Interviewer: What is the target?

Designer: It is a YafQ family toxin from a type II toxin-antitoxin system in an unclassified Bifidobacterium, and the sequence may be just one domain of it. The binder is a nanobody.

Interviewer: The target sequence is: MYELSFSKEFLRDAKKLKKKHYDMGKLYEVFHVLERGDAETLRRKYRDHQLKGDLKAYRELHVEADWLLIYRVEENILLITLMRTGSHDQLLR

The starting nanobody is: QVQLVESGGALVQPGGSLRLSCAASGFTLSDSLVRWYRQAPGKEREWVAGMLMIANKTSYEDSVKGRFTISRDDARNTVYLQMNSLKPEDTAVYYCNVVGDENYWGQGTQVTVSS

Predicted complex (target, then binder):
Amino acid sequence: MYELSFSKEFLRDAKKLKKKHYDMGKLYEVFHVLERGDAETLRRKYRDHQLKGDLKAYRELHVEADWLLIYRVEENILLITLMRTGSHDQLLR
Amino acid sequence: QVQLVESGGALVQPGGSLRLSCAASGFTLSDSLVRWYRQAPGKEREWVAGMLMIANKTSYEDSVKGRFTISRDDARNTVYLQMNSLKPEDTAVYYCNVVGDENYWGQGTQVTVSS
């Protein structure tokens, strides 16, 4: 249903996580759920939510406890852009 | 100009093998998610296999596991789908899809498995 796109920042983040030996298969599983638009799985399994304030154009989910994925949804063209991924400390700084 | 070109589709007998190619120009595949889809006449396009290139992680639809394998050649900016033990139900147009800065589709290559 949705198409995916990767920002350059997301790609840099993902390469860092691979070098740190994160299980990248878990990230790949999330892509399928995002593309389906499976809001129930996103909410229940991945604790997906809209970010607040200046970042309310973005959503955040948890691939794992301290592994975040930040993305943007353009509903009019059914496009999801992956923006950033990594730990709280890396993404908040 | 950005392009994806599939090739390698042919007519083969059941039990045979084919290797499909997806070659990209105008952008680099090594930072992308590359997927193969297929569409038989009168049916919806279905996902077959994918590779998250930055992680070298592959995934396959259940009906093709053990028979189909994705591989890559970064020097040629190309991804391959090796198809072994082909069955008549594998007959379809096969499409390459690439997720990167944008979402790209090739024009397709015909695979026909028939006696």

Where do they meet?

Designer: The site includes a target strand, Glu3 to Phe6, and helical residues from Lys8 to Glu35. Numbering is sequential along each chain, with no antibody scheme. All structures and effects here come from a structure prediction model, and real binding may differ.

Interviewer: Take Ala55→Val, in the binder's CDR2.

Designer: Ala55 rests against the target's Met24. The edit is predicted to weaken binding, and no reliable pose emerges. A branched side chain may be too bulky here.

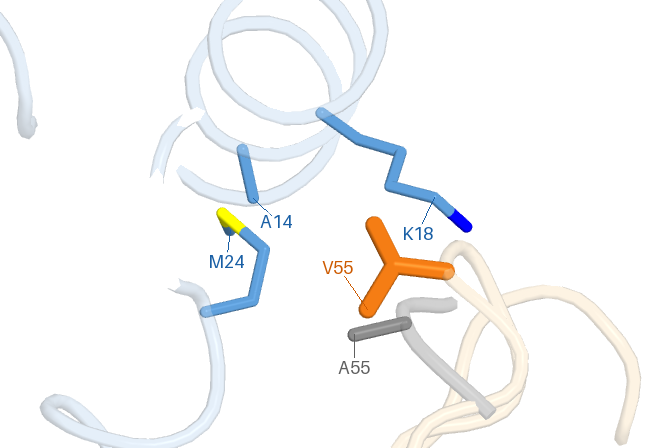
Ala55→Val near the target's Ala14, Lys18 and Met24, with the old side chain gray, the new one orange and target residues blue. Dashes in these pictures mark polar contacts in a single prediction; some don't hold up in repeat predictions, and the text doesn't count them.

Interviewer: What about Asp31→Phe, in CDR1?

Designer: Asp31 touches the target's Leu11 and forms a salt bridge with its Lys15. Phenylalanine is predicted to diminish binding, leaving the placement uncertain. Losing the charge pair is a likely cause.

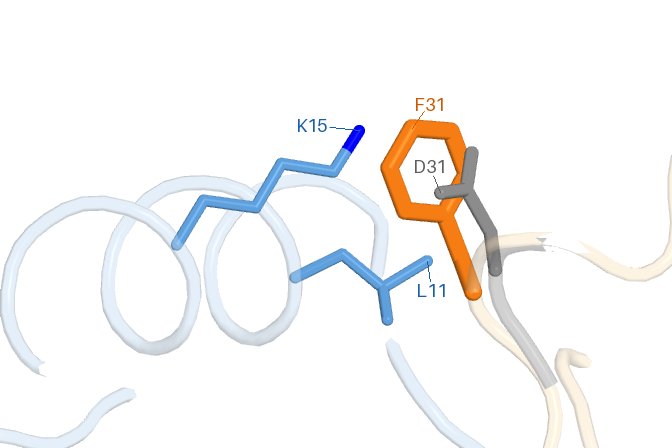
Asp31→Phe, laid onto the earlier pose, with the target's Leu11 and Lys15.

Interviewer: And Leu33→Ile, in the same loop?

Designer: Leu33 sits against three target aromatics, Phe6, Tyr28 and Phe31. Predicted binding is about unchanged, but the nanobody docks differently, with Ile33 on the target's Arg84 and Leu91. That hardly shows that isoleucine suits the original site, and the baseline, the best design so far, stays as it is.

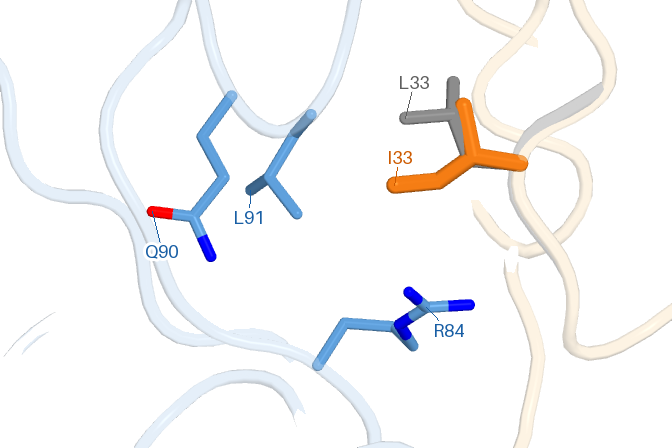
Leu33→Ile, with the old binder laid onto the new pose, near the target's Arg84, Gln90 and Leu91.

Interviewer: How does Val99→Asp fare in CDR3?

Designer: Val99 lies along the target's Leu4, Ser5 and Phe6. This variant is predicted to weaken binding and has no dependable pose. Aspartate probably fits poorly against that largely nonpolar stretch.

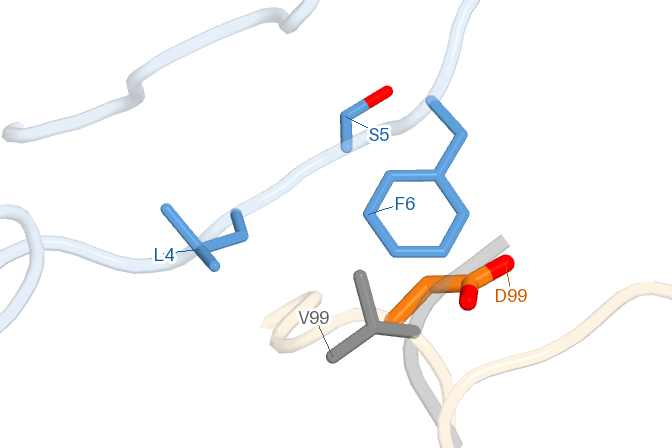
Val99→Asp, laid onto the earlier pose, with the target's Leu4, Ser5 and Phe6.

Interviewer: What does Ser59→Leu do in CDR2?

Designer: Ser59 touches the target's Tyr28. The edit is predicted to boost binding greatly, and becomes the baseline. Leu59 meets the same ring, presumably covering it better with a larger nonpolar surface. The gain comes even though the binder's Asp31 and Ile54 lose contact with target Leu11, and its Asp101 loses a backbone hydrogen bond to target Ser5.

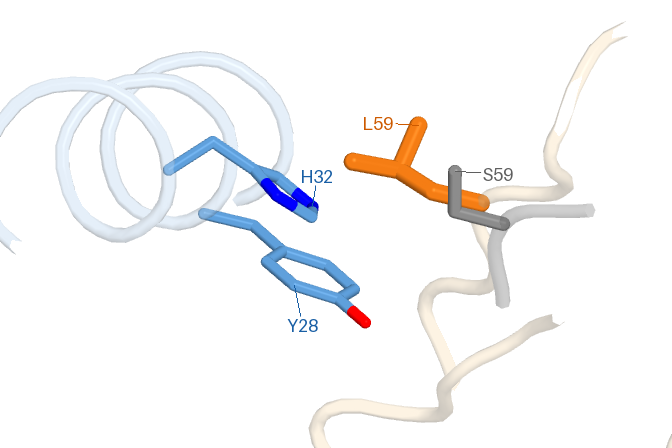
Ser59→Leu with the target's Tyr28 and His32.

Interviewer: With Leu59 in place, what about Asn103→Gly in CDR3?

Designer: Asn103 touches the target's Glu3 and hydrogen-bonds to the backbone of its Leu4. Glycine is predicted to weaken binding sharply, and the model cannot settle on a pose. Removing the side chain likely removes an anchor to the strand.

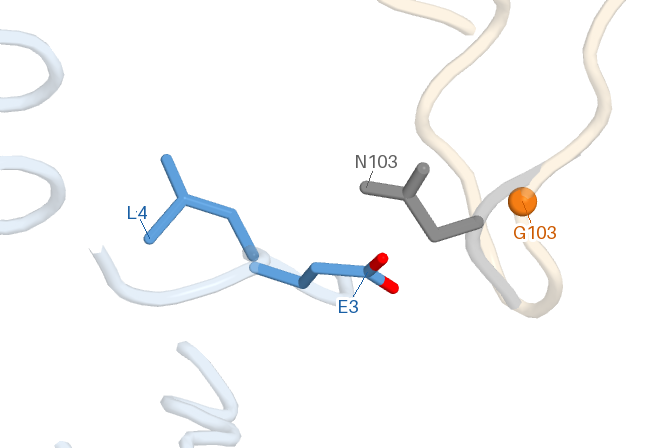
Asn103→Gly with the target's Glu3 and Leu4.

Interviewer: And Asn103→Thr?

Designer: It replaces the same link to Glu3 and Leu4, and is predicted to diminish binding, though less than glycine. Thr103 keeps the Leu4 bond but misses Glu3. The binder's Asp101 regains its bond to target Ser5, while Val99 loses touch with that serine. Asparagine's longer reach seems useful.

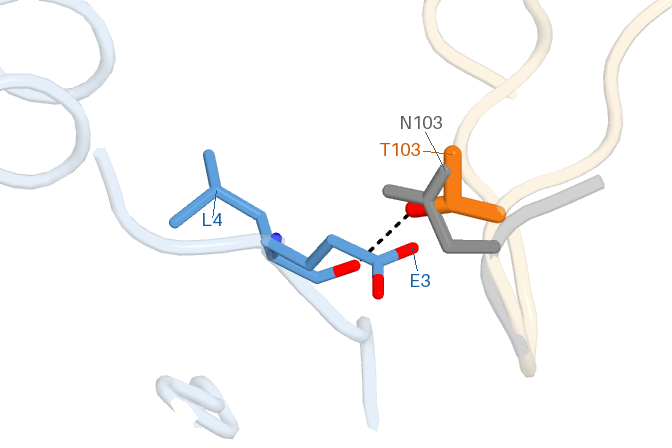
Asn103→Thr with the target's Glu3 and Leu4.

Interviewer: What happens with Asp101→Thr, also in CDR3?

Designer: In the baseline, Asp101 only grazes the target's Ser5 and Phe6. Threonine is predicted to strengthen binding, so it is carried forward. Thr101 makes a backbone hydrogen bond to Ser5, although the binder's Val99 slips off that residue. A neutral, branched side chain may help the loop lie along the strand.

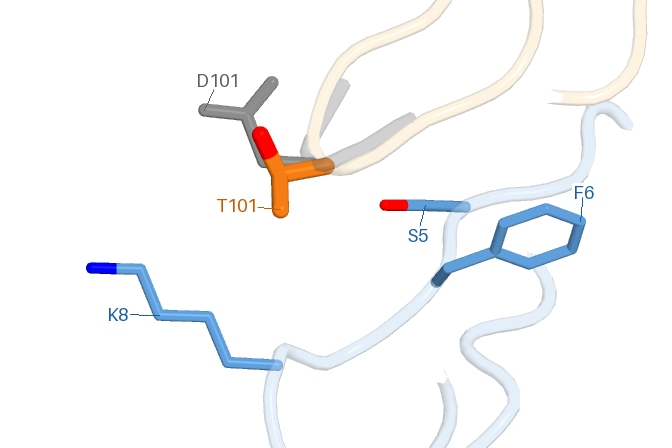
Asp101→Thr with the target's Ser5, Phe6 and Lys8.

Interviewer: How about Ile54→Thr, in CDR2?

Designer: Ile54 leans on the target's Ala14 and Lys15. The variant is predicted to diminish binding severely, with no trustworthy pose. Threonine is smaller and more polar, so it probably covers alanine and the lysine's carbon chain poorly.

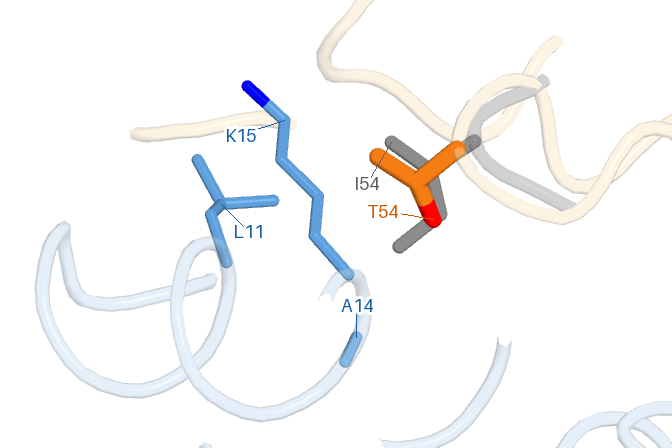
Ile54→Thr with the target's Leu11, Ala14 and Lys15.

Interviewer: And Gly50→Leu, in that same loop?

Designer: Gly50 is only just within reach of the target's Tyr28. Leucine is predicted to weaken binding. It does contact the tyrosine, which the binder's Lys57 now also touches and hydrogen-bonds through the backbone. But the binder's Leu33 loses Tyr28, and Thr101 loses its bond to target Ser5. The added bulk may displace a better arrangement.

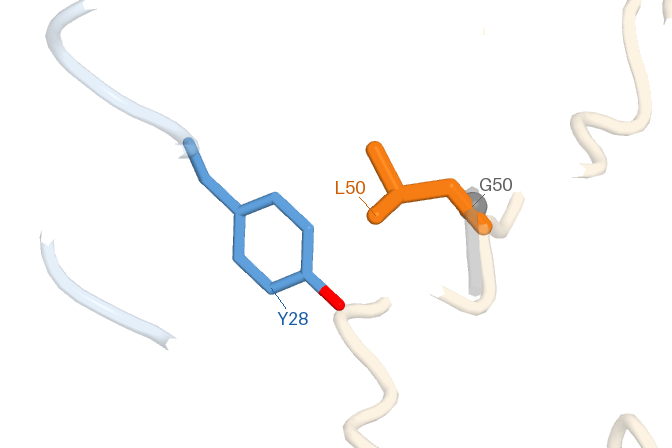
Gly50→Leu with the target's Tyr28.

Interviewer: What of Lys57→Arg, also in CDR2?

Designer: Lys57 touches the target's Gly25. Arginine is predicted to diminish binding. It touches the same glycine, so the contacts don't explain the drop.

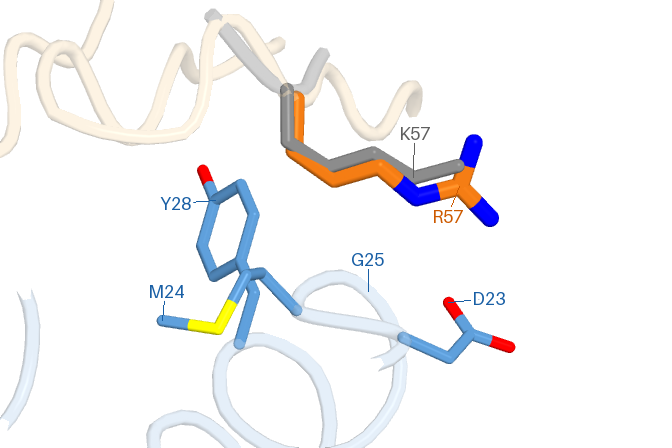
Lys57→Arg with the target's Asp23, Met24, Gly25 and Tyr28.

Interviewer: How does Gly50→Asp compare with the baseline?

Designer: Again the glycine offers only a glancing contact with target Tyr28, and the edit is predicted to weaken binding. Yet Asp50 presses against Tyr28 and hydrogen-bonds to it and to target His32. The binder's Ile54, Lys57 and Thr101 gain contacts with the target's Lys18, Tyr28 and Lys8 respectively, while Ala55 leaves Lys18 and Thr101 loses its Ser5 bond. Since leucine also fares worse, there may be little room for a side chain here, whatever bonds it adds.

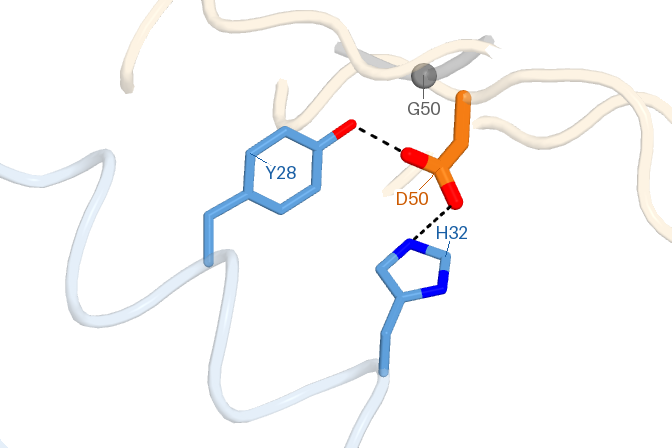
Gly50→Asp with the target's Tyr28 and His32.

Interviewer: What does Leu33→Ile do now that Leu59 and Thr101 are present?

Designer: Leu33 still meets the target's Phe6, Tyr28 and Phe31. This time the edit is predicted to weaken binding drastically, and no clear pose forms. In neither background does isoleucine hold the original pose, suggesting that the aromatic patch needs leucine's shape.

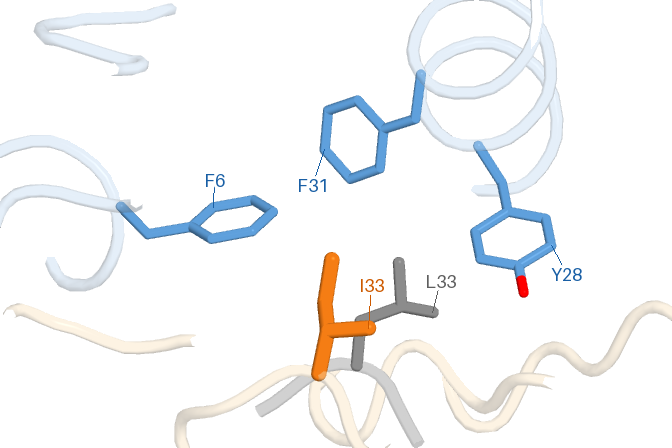
Leu33→Ile with the target's Phe6, Tyr28 and Phe31.

Interviewer: And Thr58→Ala, in CDR2?

Designer: Thr58 merely brushes the target's Tyr28. Binding is predicted to stay about level, and the edit is not kept. Ala58 has no lasting target contact, and the binder's Ala55 loses target Lys18. The threonine seems to contribute little.

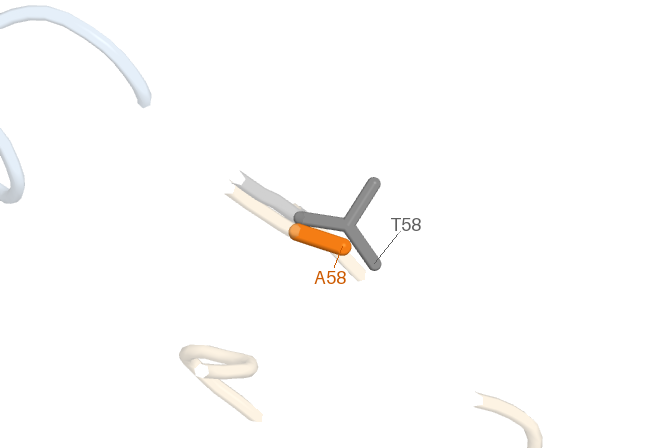
Thr58→Ala, with no target residue close enough to be drawn.

Interviewer: What about Arg35→Leu, in CDR1?

Designer: The binder's Arg35 forms a salt bridge with the target's Glu35. The edit is predicted to leave binding much the same, so arginine stays. Leu35 reaches target Tyr28 instead, and the binder's Val99 regains target Ser5. New packing may offset the lost charge pair.

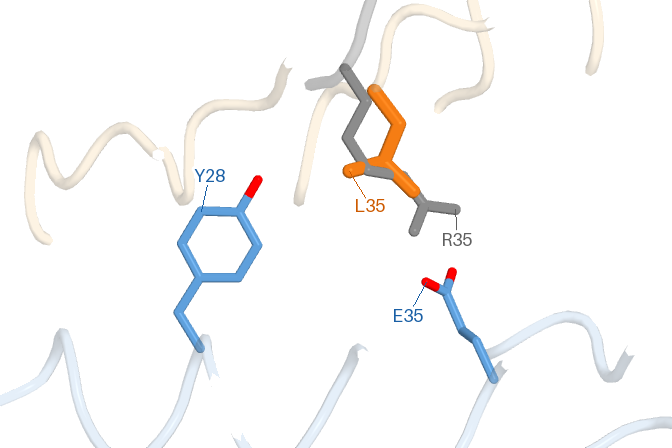
Arg35→Leu with the target's Tyr28 and Glu35.

Interviewer: Take Leu52→Pro, in CDR2.

Designer: Leu52 lightly touches the target's Met24, Tyr28 and Phe31. Proline is predicted to diminish binding by a wide margin. Pro52 contacts Tyr28, as do the binder's Arg35 and Trp47 now, the latter with a hydrogen bond, but Ala55 loses target Met24. Proline may distort the loop at this point.

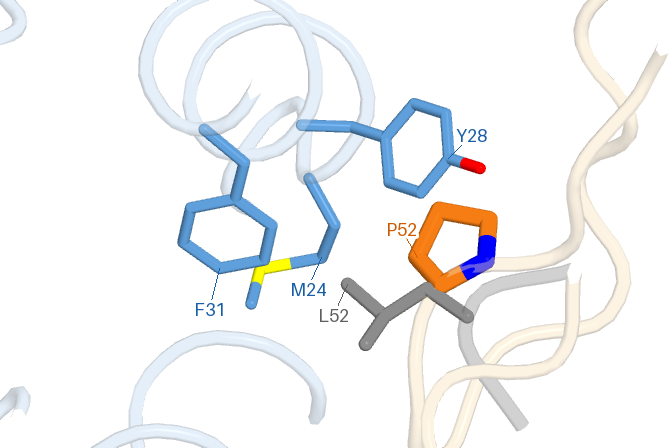
Leu52→Pro with the target's Met24, Tyr28 and Phe31.

Interviewer: How does Val99→His fare?

Designer: Val99 now rests on the target's Leu4 and Phe6. Histidine is predicted to weaken binding greatly, leaving the docking unresolved. Taken with aspartate, it suggests this spot needs something compact and nonpolar.

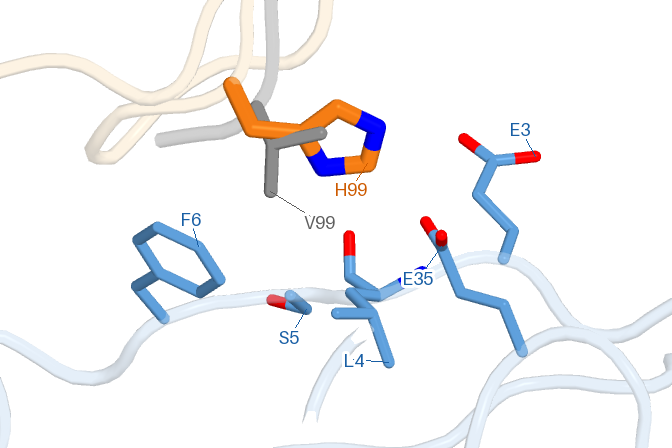
Val99→His with the target's Glu3, Leu4, Ser5, Phe6 and Glu35.

Interviewer: And Asp31→Ala?

Designer: Asp31 is again touching target Leu11 and pairing with target Lys15. Alanine is predicted to diminish binding steeply, with no convincing pose. Small and large nonpolar replacements both fare worse, which points to the charge as what matters.

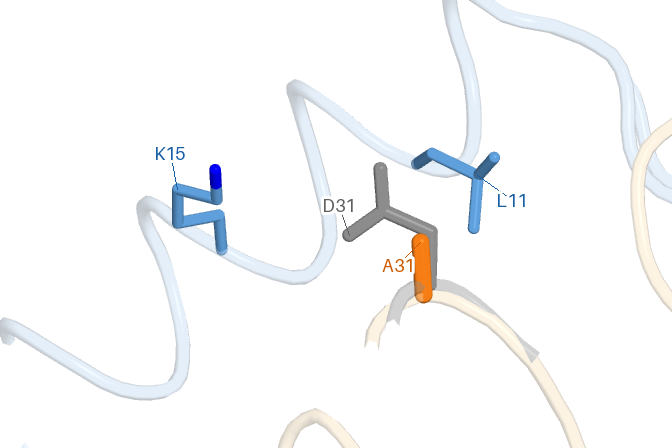
Asp31→Ala with the target's Leu11 and Lys15.

Interviewer: What does Lys57→Pro do?

Designer: Lys57 still has just the target's Gly25 as a partner. Proline is predicted to strengthen binding substantially, and joins the baseline. Pro57 nestles against the target's Met24, Gly25 and Tyr28. The binder's Leu52 gains target Phe6 and Asn103 hydrogen-bonds to target Glu3, though Thr101 loses its Ser5 bond. A compact ring probably fits this surface better than long, charged lysine or arginine, and may steady the loop.

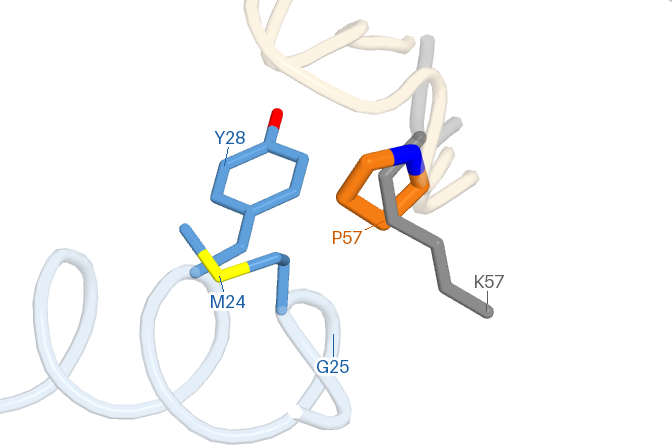
Lys57→Pro with the target's Met24, Gly25 and Tyr28.

Interviewer: Which design is best overall?

Designer: The one combining Ser59→Leu, Asp101→Thr and Lys57→Pro. It is predicted to bind far more strongly than the start, with a confidently modelled interface.

Its sequence is: QVQLVESGGALVQPGGSLRLSCAASGFTLSDSLVRWYRQAPGKEREWVAGMLMIANPTLYEDSVKGRFTISRDDARNTVYLQMNSLKPEDTAVYYCNVVGTENYWGQGTQVTVSS

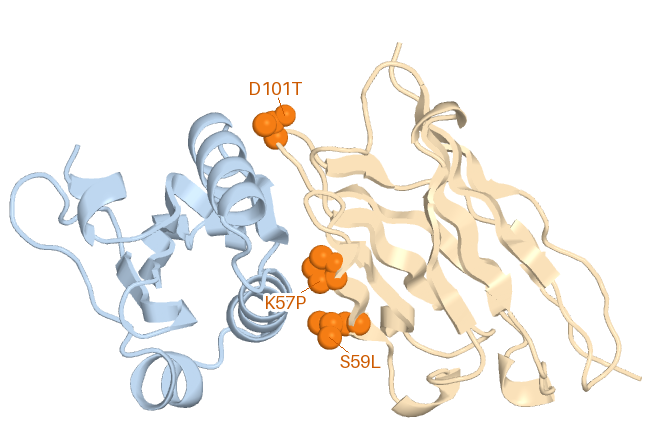
The whole final complex, with the target pale blue, the binder pale orange and the side chains that differ from the start as orange spheres.

Interviewer: So what does this target want from a binder?

Designer: The predictions favor nonpolar side chains fitted around the target's Phe6, Tyr28 and Phe31: leucines at binder positions 33, 52 and 59, with proline at 57. On the neighboring helical surface, they favor the binder's Ile54 against Ala14 and Lys15, a small Ala55 against Met24, and an acidic Asp31 paired with Lys15.

Along the target's strand, they favor the binder's compact Val99, the backbone hydrogen bonds of Gly100 to Ser5 and Phe6, and Asn103 bonding to Glu3 and Leu4. Threonine is preferred to aspartate at binder position 101, even though its Ser5 bond does not persist. The binder's Arg35 and Thr58 look more tolerant of change.

They disfavor adding a side chain at binder position 50, isoleucine at 33, proline at 52, bulk at 55, arginine at 57, polar replacements at 54 or 99, a shorter residue at 103, and removing the charge at 31.